Designing a minibinder for dCMP deaminase

The target is dCMP deaminase from Hyphomicrobiales.

Target sequence: MTGRDRLPAAPSASRIEELMNRAQAAARLSPNRVRQVGAALAAVQGASVIARCNSFPKGVRDLPERHEGDGRFVWMEHAERNAILEAARQGIATEAGTLATTFFPCIDCARAIVQSGIAHLCTPAPDYEDAVWGDAFHRSRVILEEGGVAIHVVEGGKAVDTPA

Starting binder: MDDARDRFDRLLTPEERAELERAAAEYMERARREGVTSFRREPGDGPFYFAAKVIVSEEASPVLTPEEMAAFVEIARKVDERAR

Structure prediction before any mutation:
């Protein structure tokens, strides 16, 4: 309620589409063999869009065994946090920014999105029936909503009026 | 195939691959003409992967034209359908 009055204007439909295209391009660069995820971050100040995928952190080696079993959960960083942390490395403020993701954020990333001050999240609807992530998506939604993040659900890369 | 550099390129039709190869060549010629030397297509990059790298790059110059972007987006939509 009150937090919405202080947020910057929602991104336009064309801006959402642009950010989703960049997030989707980033996903296609992911070394993850199971799920390729992309994220695109637009800060309020500055013209550039930071697009990143889920990947091994810089210097962390991409070894075959790190793709096995639980390895991808141990060794790979999420697209959302990679984009947020890259903004930090560049000295770009994330407060009031817009983040587009190709996959609904997990709990850890939902917390990072809130704490980075991102105001708008553009993301596909979560699949609550997902065997791996479904329960987590319920909690992620609560974190994002209580944290004041406006969720703009996308379908086919375009915003829709369907609630998350 | 587990190599990200051609994972999605392997899902292109011959026509789509040819289109993206032409686009990559035109992009590199435009870059050369404009004196840009900082962005290069790496050996082993498929044309789809290369286009994704250009789109993601904060420093790519030149950027994709609106026409190049629209063509990539349409091909990417079909690739995503085939990947399901």
């Amino acid at each position: 309620m009150t937090g919405r009055d202080r947020l910057p204007a929602a991104p336009s439909a064309s801006r959402i589409e642009e950010l989703m295209n960049r997030a989707q391009a980033a996903a296609r660069l992911s070394p993850n063999r199971v799920r390729q995820v992309g994220a695109a971050l637009a800060a309020v100040q500055g013209a550039s869009v930071i697009a990143r995928c889920n990947s091994f952190p810089k210097g962390v080696r991409d070894l075959p065994e790190r793709h096995e079993g639980d390895g991808r959960f141990v060794w790979m960083e999420h697209a959302e946090r990679n984009a947020i942390l890259e903004a930090a490395r560049q000295g770009i403020a994330t407060e009031a920014g817009t983040l587009a993701t190709t996959f609904f954020p997990c709990i850890d990333c939902a917390r990072a999105i809130v704490q980075s001050g991102i105001a708008h999240l553009c993301t596909p609807a979560p699949d609550y029936e997902d065997a791996v992530w479904g329960d987590a998506f319920h909690r992620s939604r609560v974190i994002l909503e209580e944290g004041g993040v406006a969720i703009h659900v996308v379908e086919g890369g375009k915003a829709v009026d369907t609630p998350a | 195939m587990d190599d990200a550099r051609d994972r999605f390129d392997r899902l292109l039709t011959p026509e789509e691959r040819a289109e993206l190869e032409r686009a990559a060549a035109e992009y590199m010629e435009r870059a050369r003409r404009e004196g840009v030397t900082s962005f290069r297509r790496e050996p082993g990059d498929g044309p789809f992967y290369f286009a994704a790298k250009v789109i993601v790059s904060e420093e790519a110059s030149p950027v994709l034209t609106p026409e190049e972007m629209a063509a990539f987006v349409e091909i990417a939509r079909k690739v995503d359908e085939r990947a399901r």

Every structure and outcome here comes from computation, not measurement.

Problem: What follows from K to R at position 53 and V to D at position 56, in the binder's third helix?

Solution: Computed binding drops sharply, and no reliable pose emerges. Binder K53 rested against target L29, and V56 against target A25, A26, L29 and A51. Burying a carboxylate in that nonpolar patch is probably costly, though neither substitution is tested alone.

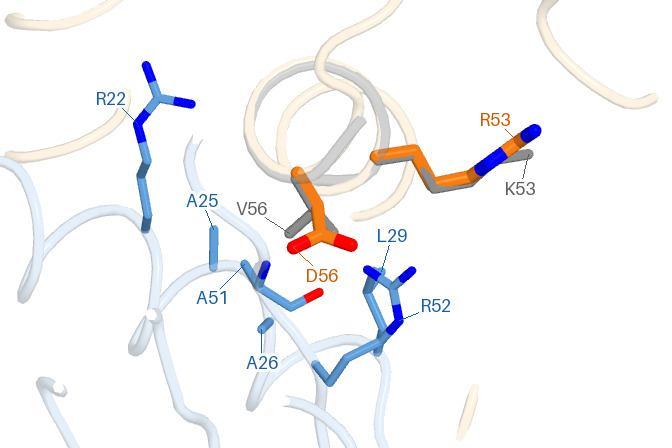
Substitutions at 53 and 56, overlaid on the earlier pose near target A25, A26, L29 and A51, with old side chains gray, new ones orange and target residues blue. Throughout, dashed lines are the polar contacts of just the one model drawn; only those that persist from model to model count as bonds in the text.

Problem: How do F to Q at position 48 and K to F at position 53 fare in that helix?

Solution: The calculation strongly disfavors them and cannot place the binder confidently. Binder F48 lay against target R28. Polar glutamine may cover it poorly, or a rigid ring at 53 may crowd target L29.

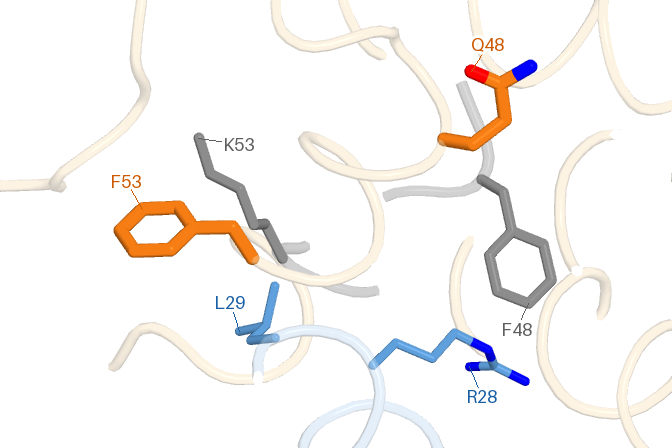
Substitutions at 48 and 53 beside target R28 and L29.

Problem: What about E to M at loop position 58, with F to K at position 72 in the fourth helix?

Solution: This variant falls far behind in the prediction, without a dependable pose. Methionine cannot keep binder E58's salt bridge to target R52 and is a poor substitute in its hydrogen bond to target Q90. Lysine at 72 may add repulsion near target R28, which F72 only grazed.

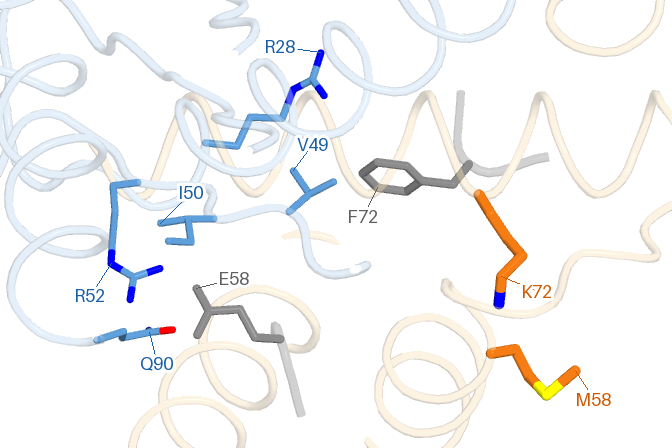
Substitutions at 58 and 72, overlaid on the earlier pose near target R28, R52 and Q90.

Problem: In the first helix, what comes of R to L at position 7 and F to E at position 8?

Solution: Computed binding is essentially unchanged, so the starting design remains the incumbent, the best so far. Position 7 loses its hydrogen bond to the target's S30 backbone. Position 8 trades contact with target R28 and Q36 for a salt bridge to R28, while binder A52 and F72 gain packing. These changes may cancel.

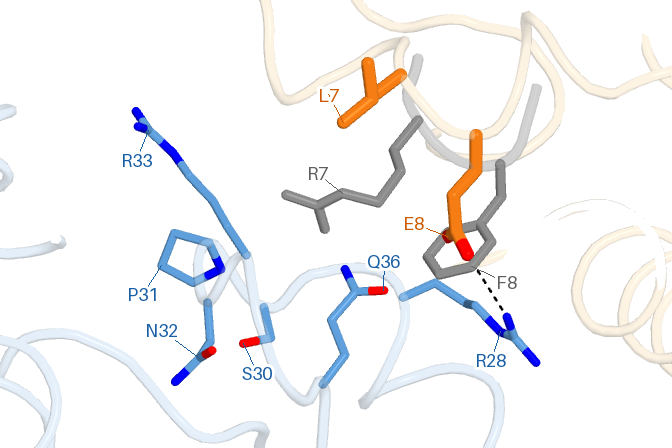
Substitutions at 7 and 8 near target R28, S30 and Q36.

Problem: What does E to P at position 58 do alone?

Solution: Computed binding goes down. Binder E58 engaged target I50, R52 and Q90, whereas proline holds no lasting contact. The lost polar bonds or a stiffer loop could be responsible.

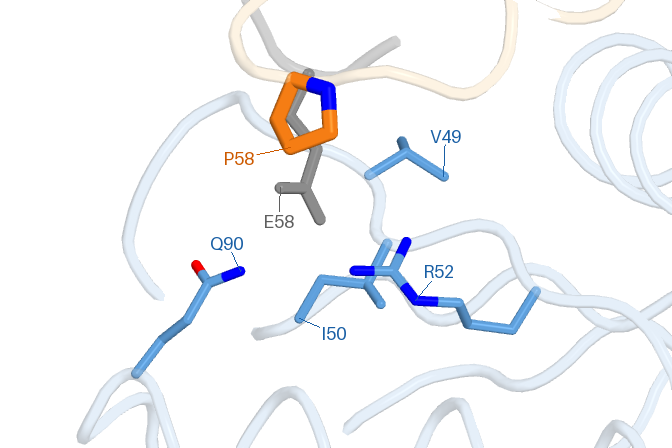
E to P at 58 near target I50, R52 and Q90.

Problem: How does F to L at position 48 compare?

Solution: It comes out ahead in the prediction and becomes the incumbent. Leucine still lies against target R28. Binder F72 now meets target A25, the binder's A76 backbone hydrogen-bonds to R28, and binder E58 no longer sits near the like-charged target E86. The smaller side chain may let the binder settle differently.

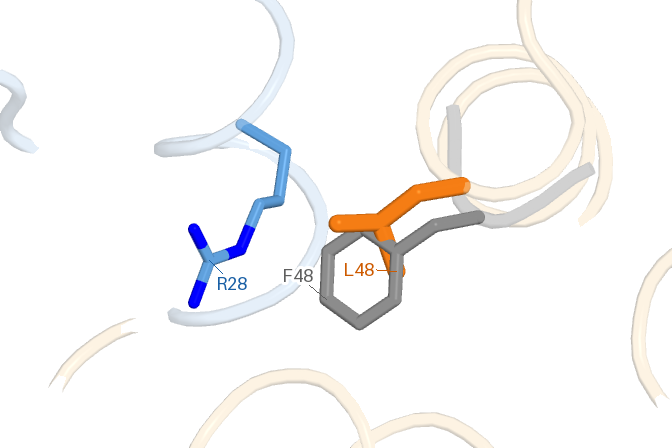
F to L at 48 beside target R28.

Problem: What happens with Y to L at position 49 in the third helix and A to L at position 76 in the fourth?

Solution: Computed binding falls steeply. Both positions keep their contacts, 49 with target L29 and 76 with target R28, but the pose moves. Binder R7, L48 and F72 lose their partners, suggesting that the new shapes disturb the wider fit.

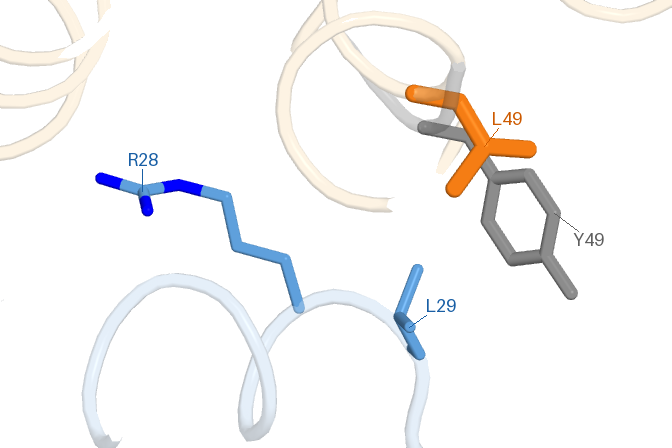
Y to L at 49 near target R28 and L29.

Problem: And A to E at position 52 in the third helix, with A to F at position 76?

Solution: The pair is heavily disfavored by the calculation, leaving no trustworthy pose. Binder A52 nestled against target A25 and L29, where glutamate seems too large and polar. A ring at 76 might also obstruct its backbone bond to target R28.

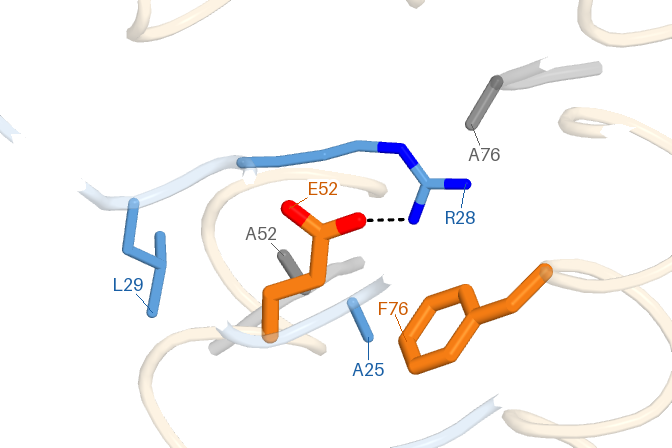
Substitutions at 52 and 76 near target A25, R28 and L29.

Problem: What is the effect of R to L at position 7 by itself?

Solution: Computed binding plunges and the pose becomes uncertain. Leucine's side chain cannot hydrogen-bond to the target's S30 backbone as arginine did. The earlier variant may have tolerated this loss because binder E8 supplied a salt bridge, although it also had F48.

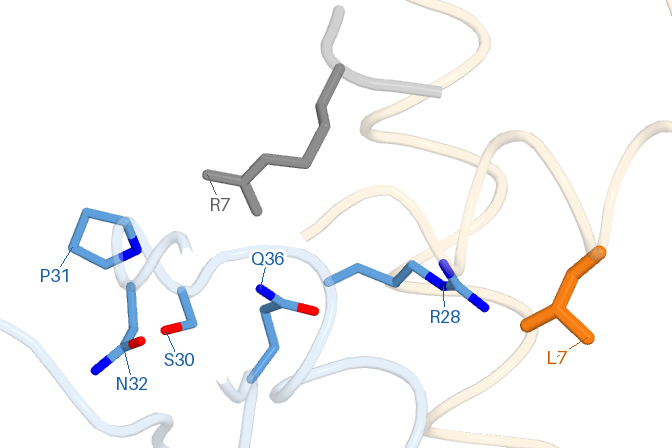
R to L at 7, overlaid on the earlier pose near target S30, N32 and Q36.

Problem: Does R to E at position 32, in the second helix, matter?

Solution: The calculation favors it, making this the incumbent. Neither side chain touches the target consistently, so contacts do not explain the gain. A more negative binder might suit this arginine-rich site.

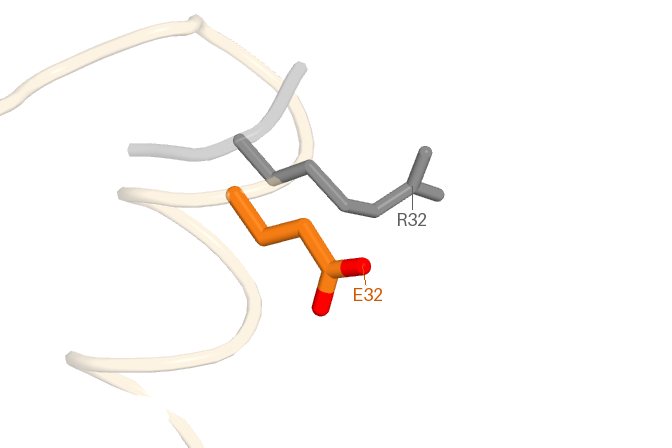
R to E at 32, with no target residue close enough to draw.

Problem: How do A to L at position 4 and E to P at position 58, both in loops, perform?

Solution: They land far behind in the prediction, with no credible pose. Binder A4 skimmed target R28 through P31, where leucine may not fit. Binder E58 has no stable contact in this incumbent, so lost bonds there cannot readily explain the drop.

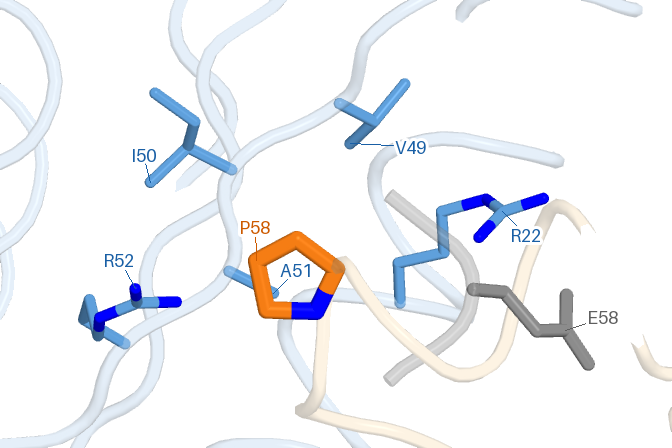
E to P at 58, overlaid on the earlier pose near target I50, A51 and R52.

Problem: In the fourth helix, what do F to L at position 72 and D to N at position 80 bring?

Solution: Computed binding goes down a long way. Position 72 loses touch with target A25, and binder D2 with target R33. Neutral N80 hydrogen-bonds to target Q24 and R28, perhaps a poor exchange for D80's salt bridge to R28.

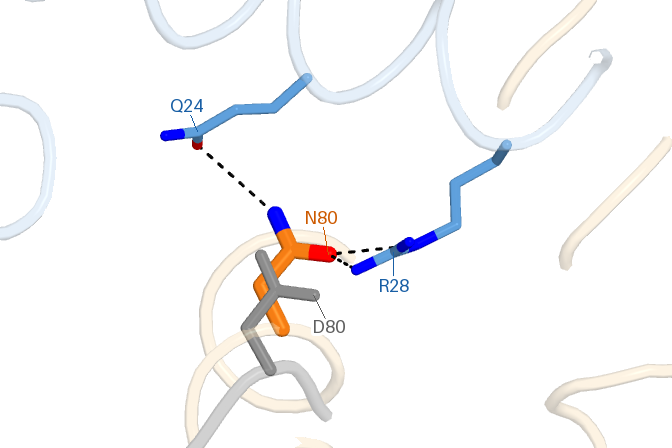
D to N at 80 near target Q24 and R28, with the old binder overlaid on the new pose.

Problem: What results from D to E at position 2 and A to L at position 4, in the opening loop?

Solution: The prediction puts this variant far behind and finds no convincing pose. Binder D2 leaned on target R33, and glutamate preserves its charge. Bulk at 4 is thus the likelier cause, though it is never tested alone.

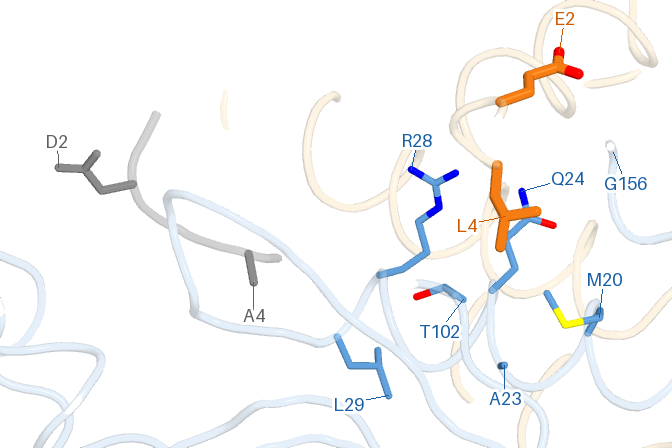
Substitutions at 2 and 4, overlaid on the earlier pose near target Q24, R28 and L29.

Problem: How does L to V at loop position 64 fare?

Solution: Computed binding holds about level, and the incumbent stays. Both side chains are nonpolar, and neither steadily contacts the target.

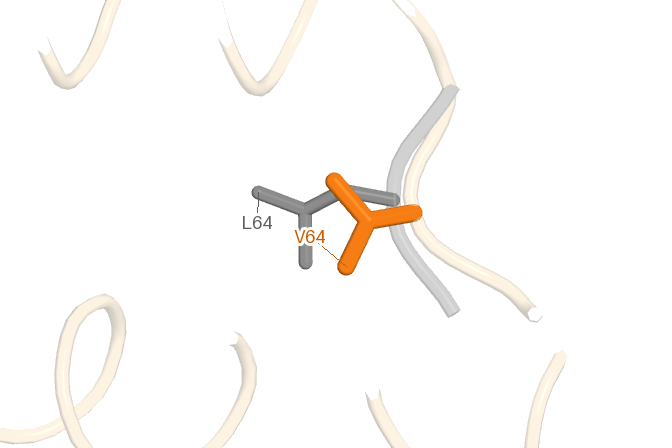
L to V at 64, with no target residue near enough to show.

Problem: What about A to S at position 4 and D to K at position 6, in the opening loop?

Solution: The calculation disfavors them. Serine still brushes target R28, S30 and P31, though no longer L29, and position 6 has no persistent contact before or after. Added positive charge near the target's arginines could be the cost.

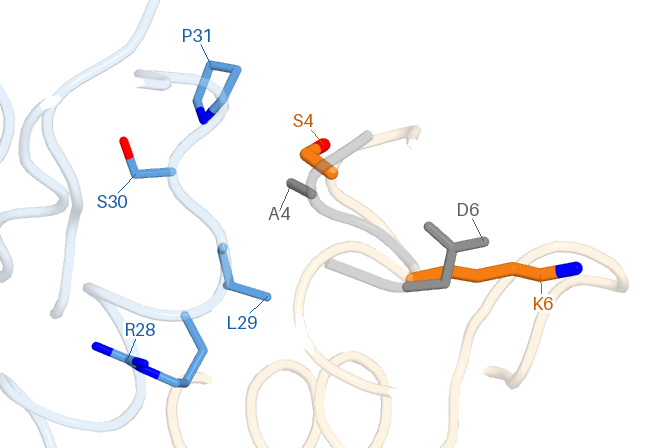
Substitutions at 4 and 6 near target R28 through P31.

Problem: What follows from E to A at position 26 in the second helix, with L to F at position 48?

Solution: Computed binding goes up, and the variant becomes the incumbent. The restored F48 lies against target R28 as leucine did, binder F72 leaves target A25, and position 26 has no regular contact either way. Contacts do not explain the gain. Alanine may stabilize its helix, but neither substitution can take the credit alone.

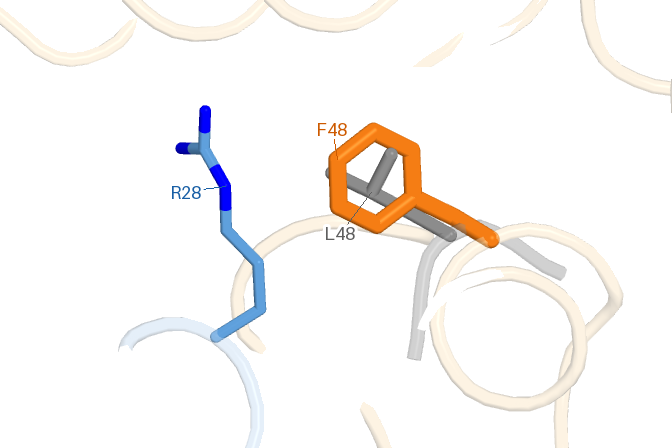
L to F at 48 beside target R28.

This variant is the overall best, far ahead of the start in the prediction and with a confidently modelled interface. Its net substitutions are E to A at position 26 and R to E at position 32, neither at a steady contact.

Final binder: MDDARDRFDRLLTPEERAELERAAAAYMERAEREGVTSFRREPGDGPFYFAAKVIVSEEASPVLTPEEMAAFVEIARKVDERAR

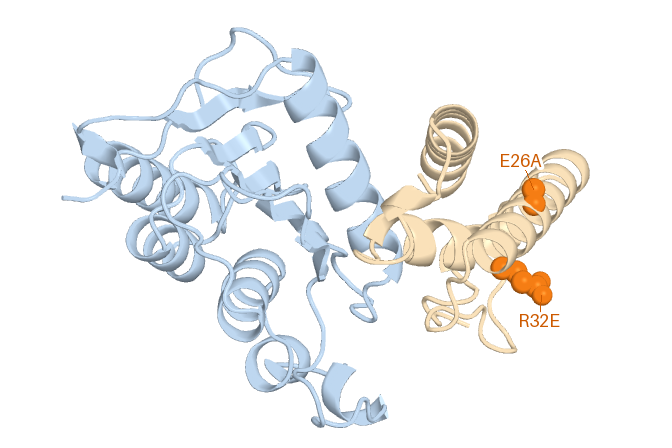
The final complex, with the target pale blue, the binder pale orange and side chains that differ from the start as orange spheres.

The predictions favor a largely nonpolar third helix against the target's R22 to L29 stretch: small A52, aliphatic I55 and V56, Y49 and K53 against target L29, and F or L at 48 against target R28. Around this core, they favor binder R7 bonding to the target's S30 and N32 backbone, D80 pairing with target R28, and E58 reaching target R52 and Q90. Binder D2, F8, S61 and V73 complete the modelled interface, and away from it E is favored over R at 32.

The calculations argue against proline at 58 and against removing R7 on its own. Less certainly, because these substitutions came in pairs, they also argue against acidic side chains at 52 or 56, bulk at 4 or 76, neutralizing D80, and adding positive charge near this arginine-rich surface.